Side-chain replacements in a minibinder against a DUF2314 protein

The target, a DUF2314 domain-containing protein from Planctomycetia, presents exposed strand backbone, nonpolar patches and acidic loops side by side. A binder must cover the nonpolar surface while supplying partners for the polar groups it takes out of water. All structures and outcomes here are computed rather than measured, and could be mistaken.

Target sequence: MKQLLGVALVIALVGCGKKPVEDKVSYVADDDPGMKAAIEKARTTVSQFTAVLKAPKPTQKGLSVKMAFADGKNTEHMWLSNVTLDGTTFHGIVNNDPEHVKTVKIGDKASIEVKKISDWMYIENKKLVGGYTLRALRDAMPPAERAEMDKSLPFTVD

Starting 63-residue binder: MSEEDVDYPRFAIDDEGRYAAIPPGVRFPPSEAAAARARRSRHRIRMRVVTDEEGRRLTVLDL

Predicted complex (target, then binder):
Amino acid sequence: MKQLLGVALVIALVGCGKKPVEDKVSYVADDDPGMKAAIEKARTTVSQFTAVLKAPKPTQKGLSVKMAFADGKNTEHMWLSNVTLDGTTFHGIVNNDPEHVKTVKIGDKASIEVKKISDWMYIENKKLVGGYTLRALRDAMPPAERAEMDKSLPFTVD
Amino acid sequence: MSEEDVDYPRFAIDDEGRYAAIPPGVRFPPSEAAAARARRSRHRIRMRVVTDEEGRRLTVLDL
């Protein structure tokens, strides 16, 4: 009986333990086969992104490229927003919160050669275009977590 | 905030599906999983639930 009361309190803790904190994370390394394929797909299709940059339509939003940032021990791939193209170099503004790389922060200017991007994306009519590394990250999630995250996305992933 | 103001890799959304400004000072601190993977090139998606100054529950995504 006393343990059952403790179990009832644990059930309340389980409700709190489902915790609205709901902090969820998906990590995939560059050497994962699915991630390698995603990066290659992004690189072989980047002309679709550069065409949009040159002649953007009102229905096209969130034009972003992804690049690696390294500080000797840590490497993180992060998105640049406000992207422009100068010759073969993208320029943009860092728009992810670094986890370990200390030499970069949100709002920093950064540049990357077109050939060296890890991804590109934009949203068109509430659908993700490109974003192959996001698709790989989504695919790596347990199905229930993926479905729950998808409810919070303001766009669909085909 | 309207959909036109959304910065798609990093945004907040409330329980009714409406976009909101990310509250000041929201961070994604290192996790133990991220620490274990610190020496590898990695990609990530992070999602965090916070409460803003008005008490609204927001889901913040960092894609």

At the start, the binder's third strand pairs with the target backbone at K24, S26 and V28. Each candidate is made from and compared with the parent, the best design so far. Replacements always refer to binder residues.

Candidate 1. P9N is expected to raise affinity for the target. The loop proline rests against target W79 and N95. Asparagine keeps that packing and adds hydrogen bonds to target S64 and N95, which proline's ring cannot offer. Binder Y19 also gains a hydrogen bond to the backbone of target S152. P9N is carried forward.

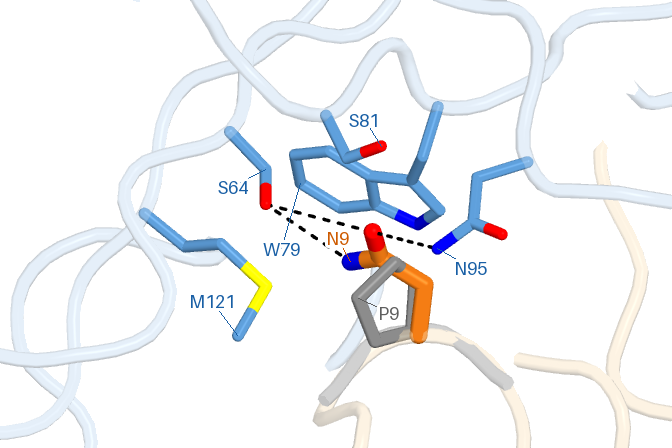
P9N near target S64, W79 and N95, with the old side chain gray, the new one orange and target residues blue. Throughout, dashed lines are the polar contacts of just the one model drawn; only those that persist from model to model count as bonds in the text.

Candidate 2. R44H with R48Q is predicted to be favorable. On the third strand, histidine keeps arginine's packing on target Y27 and hydrogen-bonds to E76, but gives up salt bridges to E76 and E99 and a bond to the D97 backbone. Glutamine loses a marginal contact with target D23. These contacts do not explain the gain, and neither replacement can be credited alone. Both are carried forward.

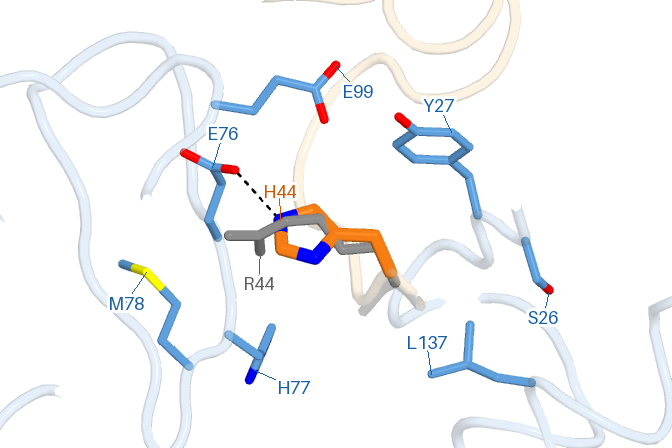
R44H with target Y27, E76 and E99.

Candidate 3. Applied to the parent, F11D is predicted to strongly disfavor binding. The first-strand phenylalanine lies against target S152, L153 and P154. With aspartate, the complex cannot be modelled reliably, so its contacts are unknown. A small, charged group is probably a poor cover for this largely nonpolar patch. The parent stays.

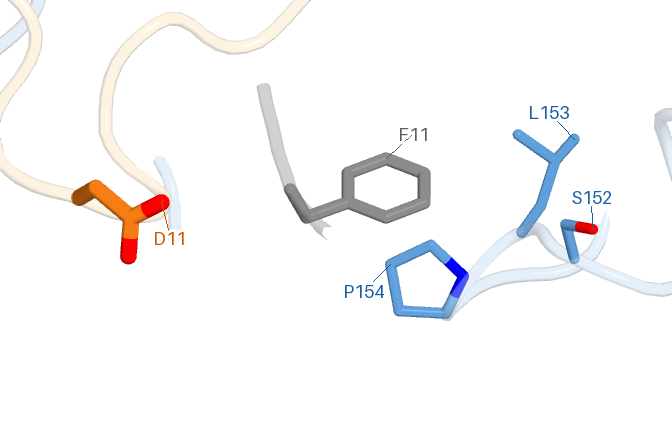
F11D, laid onto the parent's pose, with target S152, L153 and P154.

Candidate 4. Y19P seems, in the model, to diminish affinity. The second-strand tyrosine packs against target P154 and hydrogen-bonds to the backbone of S152 and L153. Proline makes no lasting contact and, lacking a backbone NH, may also disturb the strand. It is not kept.

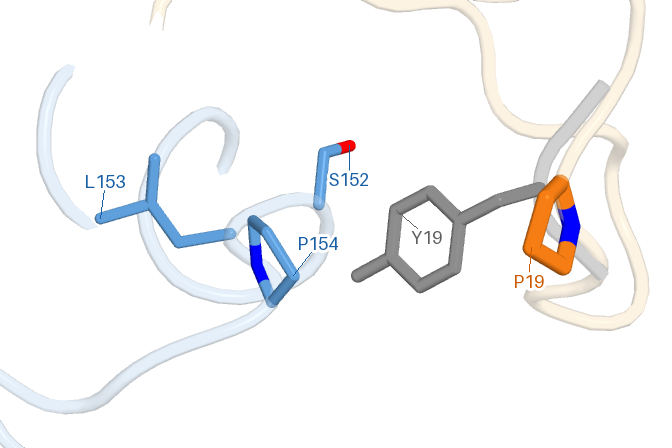
Y19P with target S152, L153 and P154.

Candidate 5. Y19W with E32L is expected to lower affinity. Tryptophan still covers target P154 but loses the backbone hydrogen bonds, while helix position 32 makes no steady target contact with either side chain. The missing tyrosine hydroxyl is a plausible cause, though the pair leaves this unresolved. Neither is kept.

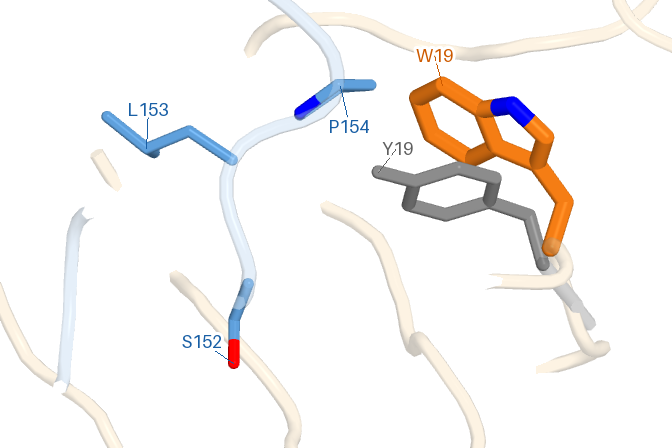
Y19W with target S152, L153 and P154.

Candidate 6. R40I is predicted to be unfavorable. The loop arginine forms a salt bridge with target D31, and its backbone bonds to T75. Isoleucine trades both for packing on target A29, apparently too little to repay the lost polar contacts. The parent stays.

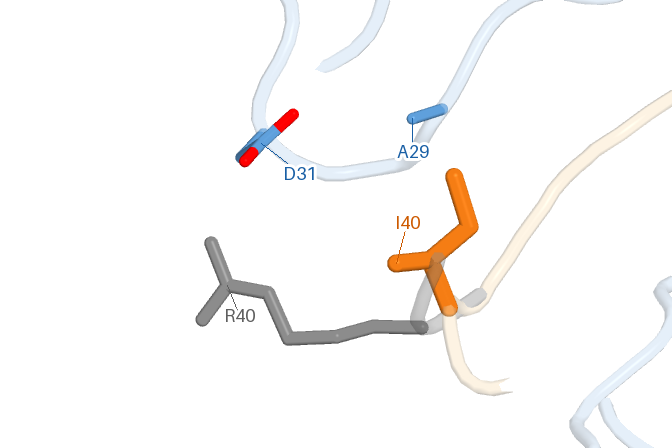
R40I with target A29 and D31.

Candidate 7. Applied to the parent, the reversion N9P is predicted to strongly disfavor binding. Proline retains packing on target W79 but loses the hydrogen bonds to S64 and N95, and nearby binder F11 slips off target S152 and L153. This agrees with candidate 1, and N9 stays.

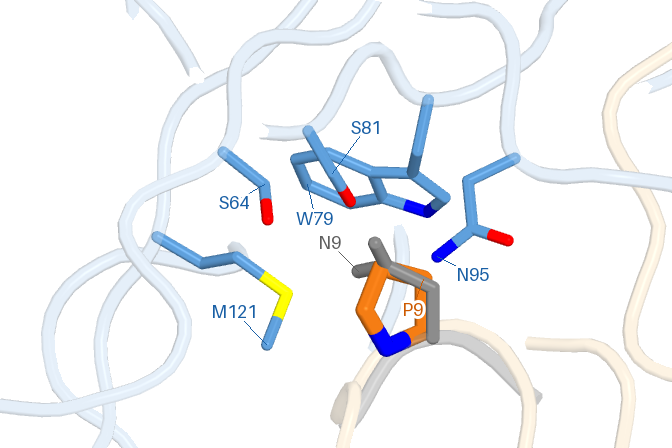
N9P with target S64, W79 and N95.

Candidate 8. Y19N seems, in the model, to diminish affinity sharply. Asparagine only grazes target P154 and makes none of tyrosine's backbone bonds, and binder F11 and I13 lose contact with target S152. Taken with the proline and tryptophan results, this suggests that the position needs both a ring for packing and a hydroxyl at its tip. Y19 stays.

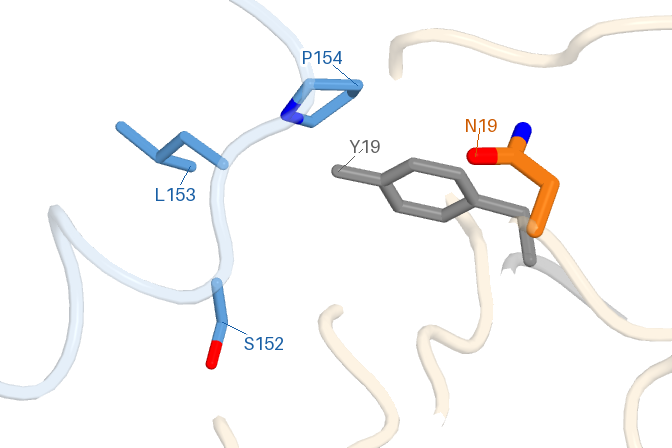
Y19N with target S152, L153 and P154.

Candidate 9. N9L with R37V is expected to leave affinity about intact. Leucine exchanges the hydrogen bonds to target S64 and N95 for packing on W79 and M121. In the helix, valine reaches target Y27, where arginine had no steady contact. The binder also shifts its pose, so gains and losses may offset each other, and neither replacement can be judged alone. The parent stays.

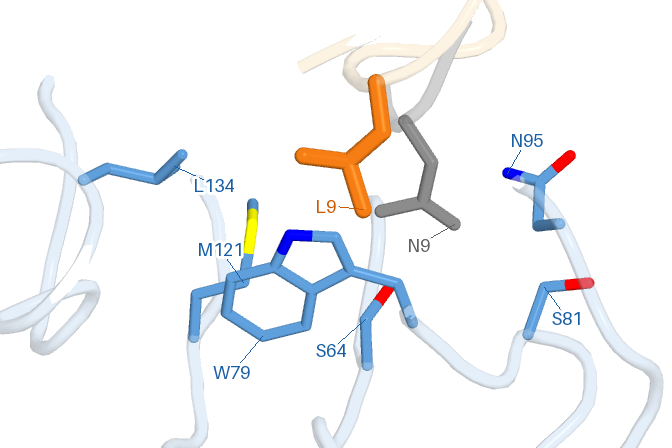
N9L with target S64, W79, N95 and M121.

Candidate 10. S31T with R40W is predicted to be unfavorable. The loop serine touches target Y27 and bonds through its backbone to E99, whereas threonine holds neither contact. Tryptophan only brushes target T75 and loses the D31 salt bridge. That loss echoes candidate 6, but either replacement could be responsible. Both are dropped.

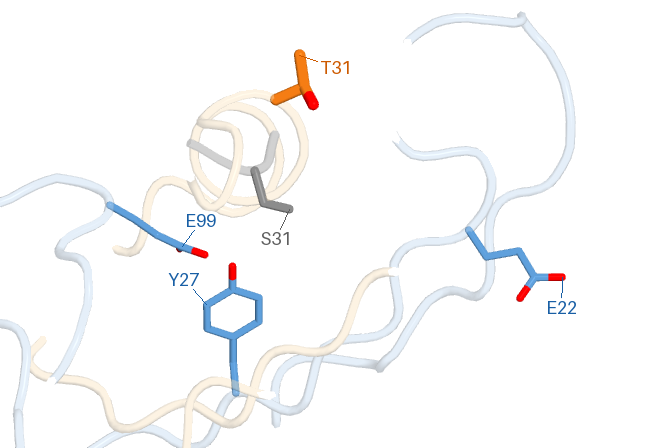
S31T with target Y27 and E99.

Candidate 11. Applied to the parent, R37F is predicted to favor binding. The helix arginine has no steady partner on the target, while phenylalanine lies across target Y27, V28 and A29. Its broad nonpolar face probably buries strand surface that was left uncovered. Although binder R46 loses a salt bridge to target E99, the candidate becomes the parent.

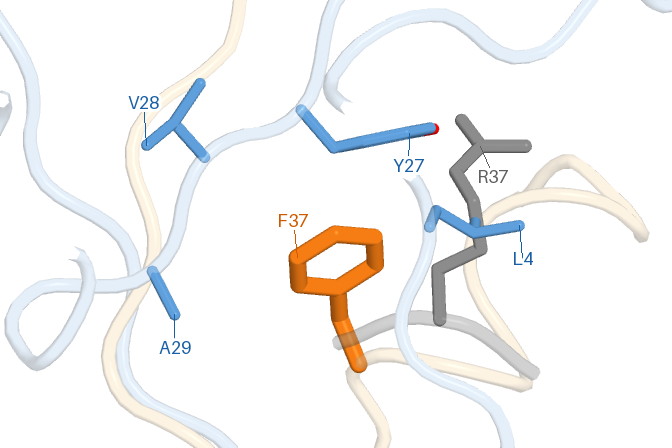
R37F with target Y27, V28 and A29.

Candidate 12. R39L seems, in the model, to leave affinity essentially unchanged. The loop arginine only skims target K73 and N74, and leucine packs against K73. This position apparently contributes little with either side chain. The parent stays.

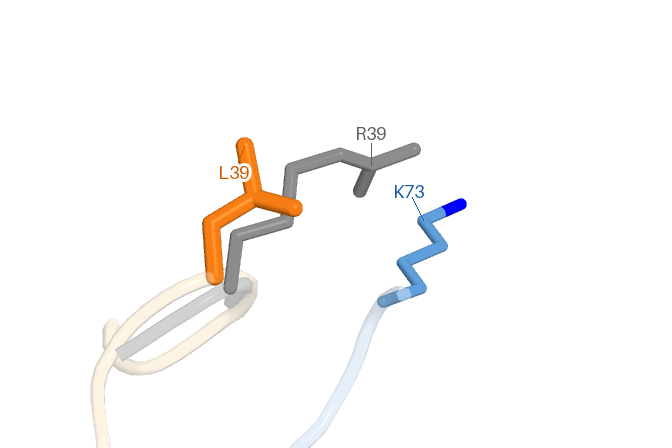
R39L with target K73.

Candidate 13. Q48N is expected to lower affinity. Glutamine on the third strand makes glancing contact with target D23, and the shorter asparagine packs on V21. The local change does not explain the result, although elsewhere binder R27 and F28 lose contacts with target D97. Q48 stays.

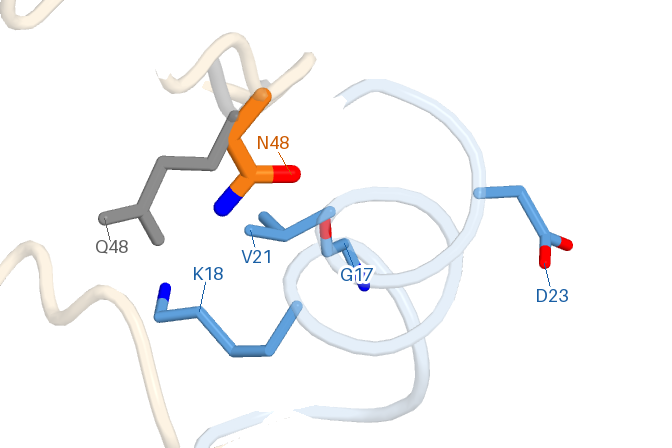
Q48N with target V21 and D23.

Candidate 14. P30V with R46W is predicted to be strongly unfavorable. The loop proline packs against target E99 and H100, and valine keeps only E99. The third-strand arginine packs on target V25 and hydrogen-bonds to the D97 backbone; tryptophan loses that bond and only grazes D23, K24 and V25. Both replacements loosen contact with the same target loop, so the cost cannot be assigned. Neither is kept.

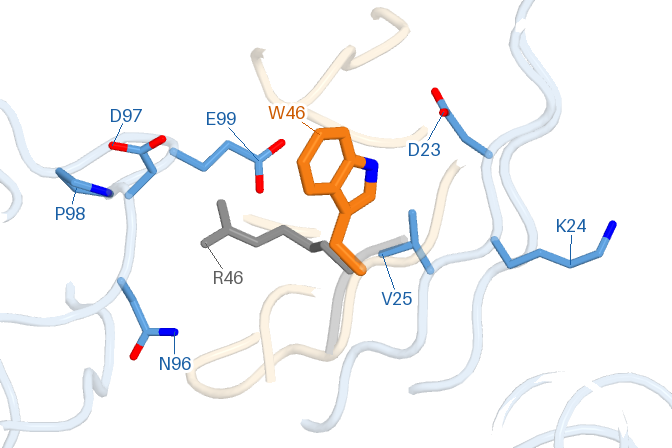
R46W with target D23, K24, V25 and D97.

Candidate 15. Applied to the parent, P29I is predicted to disfavor binding. Both side chains make only faint contact, proline with target E99 and isoleucine with D23. However, neighboring binder R27 and F28 lose contacts with target D97, so proline may matter by holding this loop in shape. The parent stays.

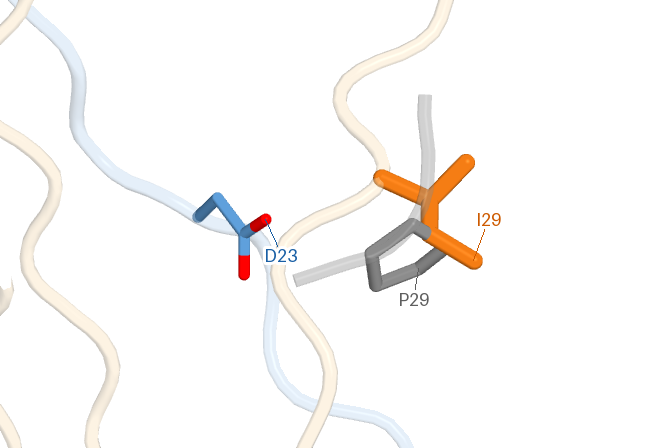
P29I with target D23.

Candidate 16. R46L seems, in the model, to diminish affinity sharply. Leucine preserves packing on target V25 but cannot hydrogen-bond to the D97 backbone, and binder N9 and R10 lose contact with target N95. Together with the tryptophan candidate, this suggests that a long, positive hydrogen-bond donor is needed beside the acidic loop. R46 stays.

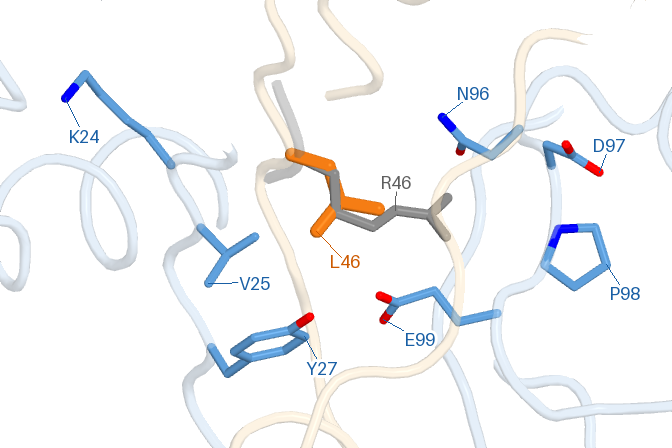
R46L with target V25, D97 and E99.

Candidate 17. H43M is expected to leave affinity about intact. The third-strand histidine fills a pocket lined by target M35, I39, K66, H77, T133 and L137, and hydrogen-bonds to D30 and K66. Methionine loses those side-chain bonds but keeps the packing and the backbone pairing with target V28. Filling the pocket may therefore matter more than polarity. The parent stays.

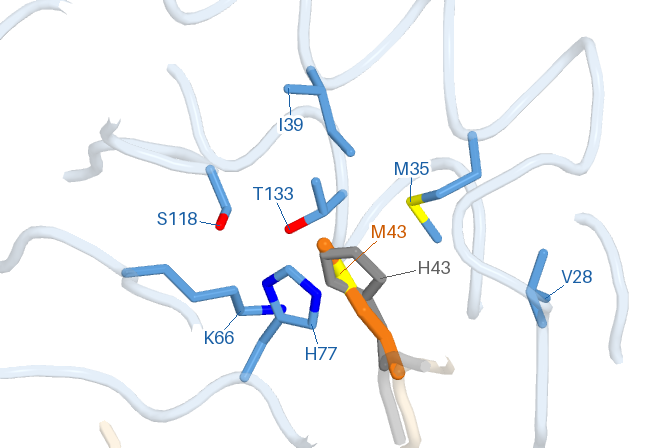
H43M with target M35, I39, K66, H77 and T133.

Candidate 18. A34S is predicted to be favorable. The helix alanine sits against target Y27. Serine keeps that contact and adds a hydrogen bond to target H100, probably because a hydroxyl can reach it with little extra bulk. A34S is carried forward.

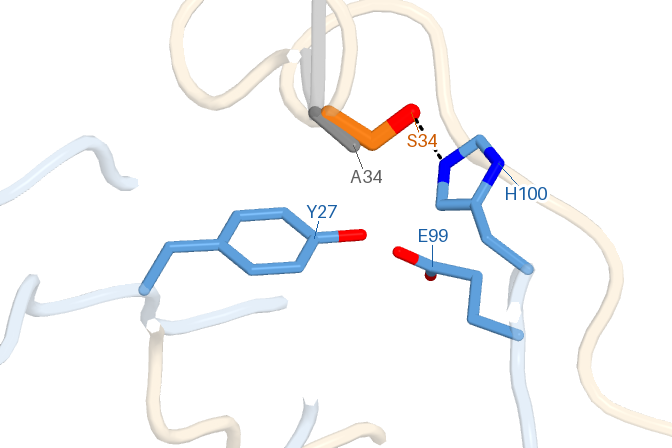
A34S with target Y27 and H100.

Candidate 19. Applied to the parent, S34M is predicted to strongly disfavor binding. Methionine packs on target Y27 and H100 but loses the hydrogen bond, and distant contacts fall away, including that of binder E3 with target K126. Since alanine also lacks the bond, the size of the loss suggests crowding as well. S34 stays.

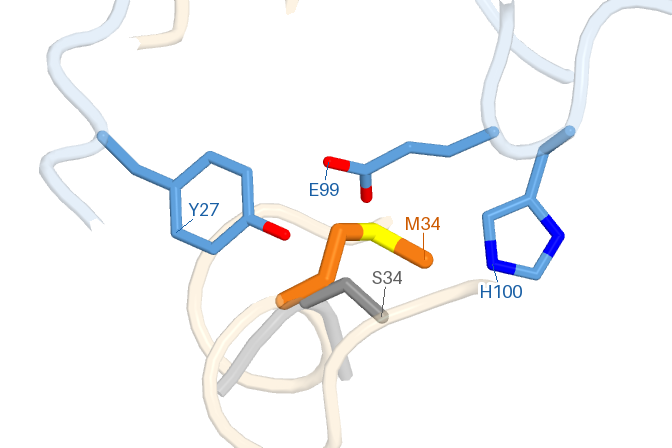
S34M with target Y27 and H100.

The best design overall is candidate 18, carrying P9N, A34S, R37F, R44H and R48Q. Its predicted binding is far better than that of the start, and its interface is modelled with confidence.

Final binder sequence: MSEEDVDYNRFAIDDEGRYAAIPPGVRFPPSEASAAFARRSRHHIRMQVVTDEEGRRLTVLDL

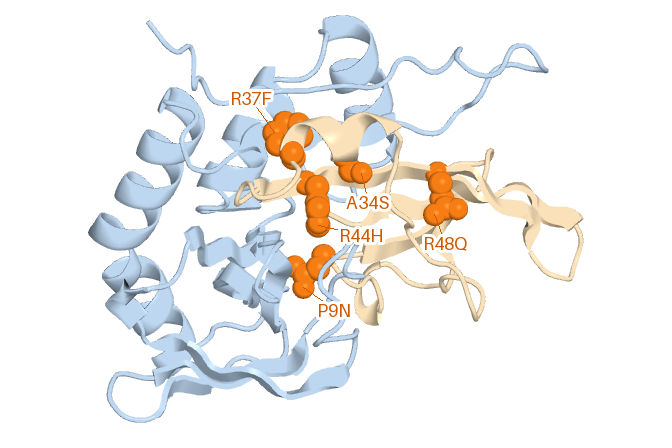
The final complex, with the target pale blue, the binder pale orange and side chains that differ from the start as orange spheres.

Against this target, the predictions favor a binder strand paired with target K24, S26 and V28, with histidine or methionine at binder position 43 filling the adjacent pocket. They favor aromatic cover on either side: binder F37 over target Y27 to A29, and binder F11 and Y19 over target S152 to P154, with the tyrosine hydroxyl reaching the backbone. Binder Y8 and I45 also pack extensively, though neither is varied here.

Around this core, the predictions favor polar side chains matched to their partners: binder N9 for target S64 and N95, a small S34 for target H100, R40 for target D31, and R46 for the backbone of target D97. Arginine is not needed everywhere, since binder position 39 tolerates leucine and the best design does without it at 37, 44 and 48. The changes to avoid, as modelled, are aspartate at binder position 11, proline at 9, bulk at 34, nonpolar replacements at 40 and 46, shortening Q48, and removing Y19 or P29.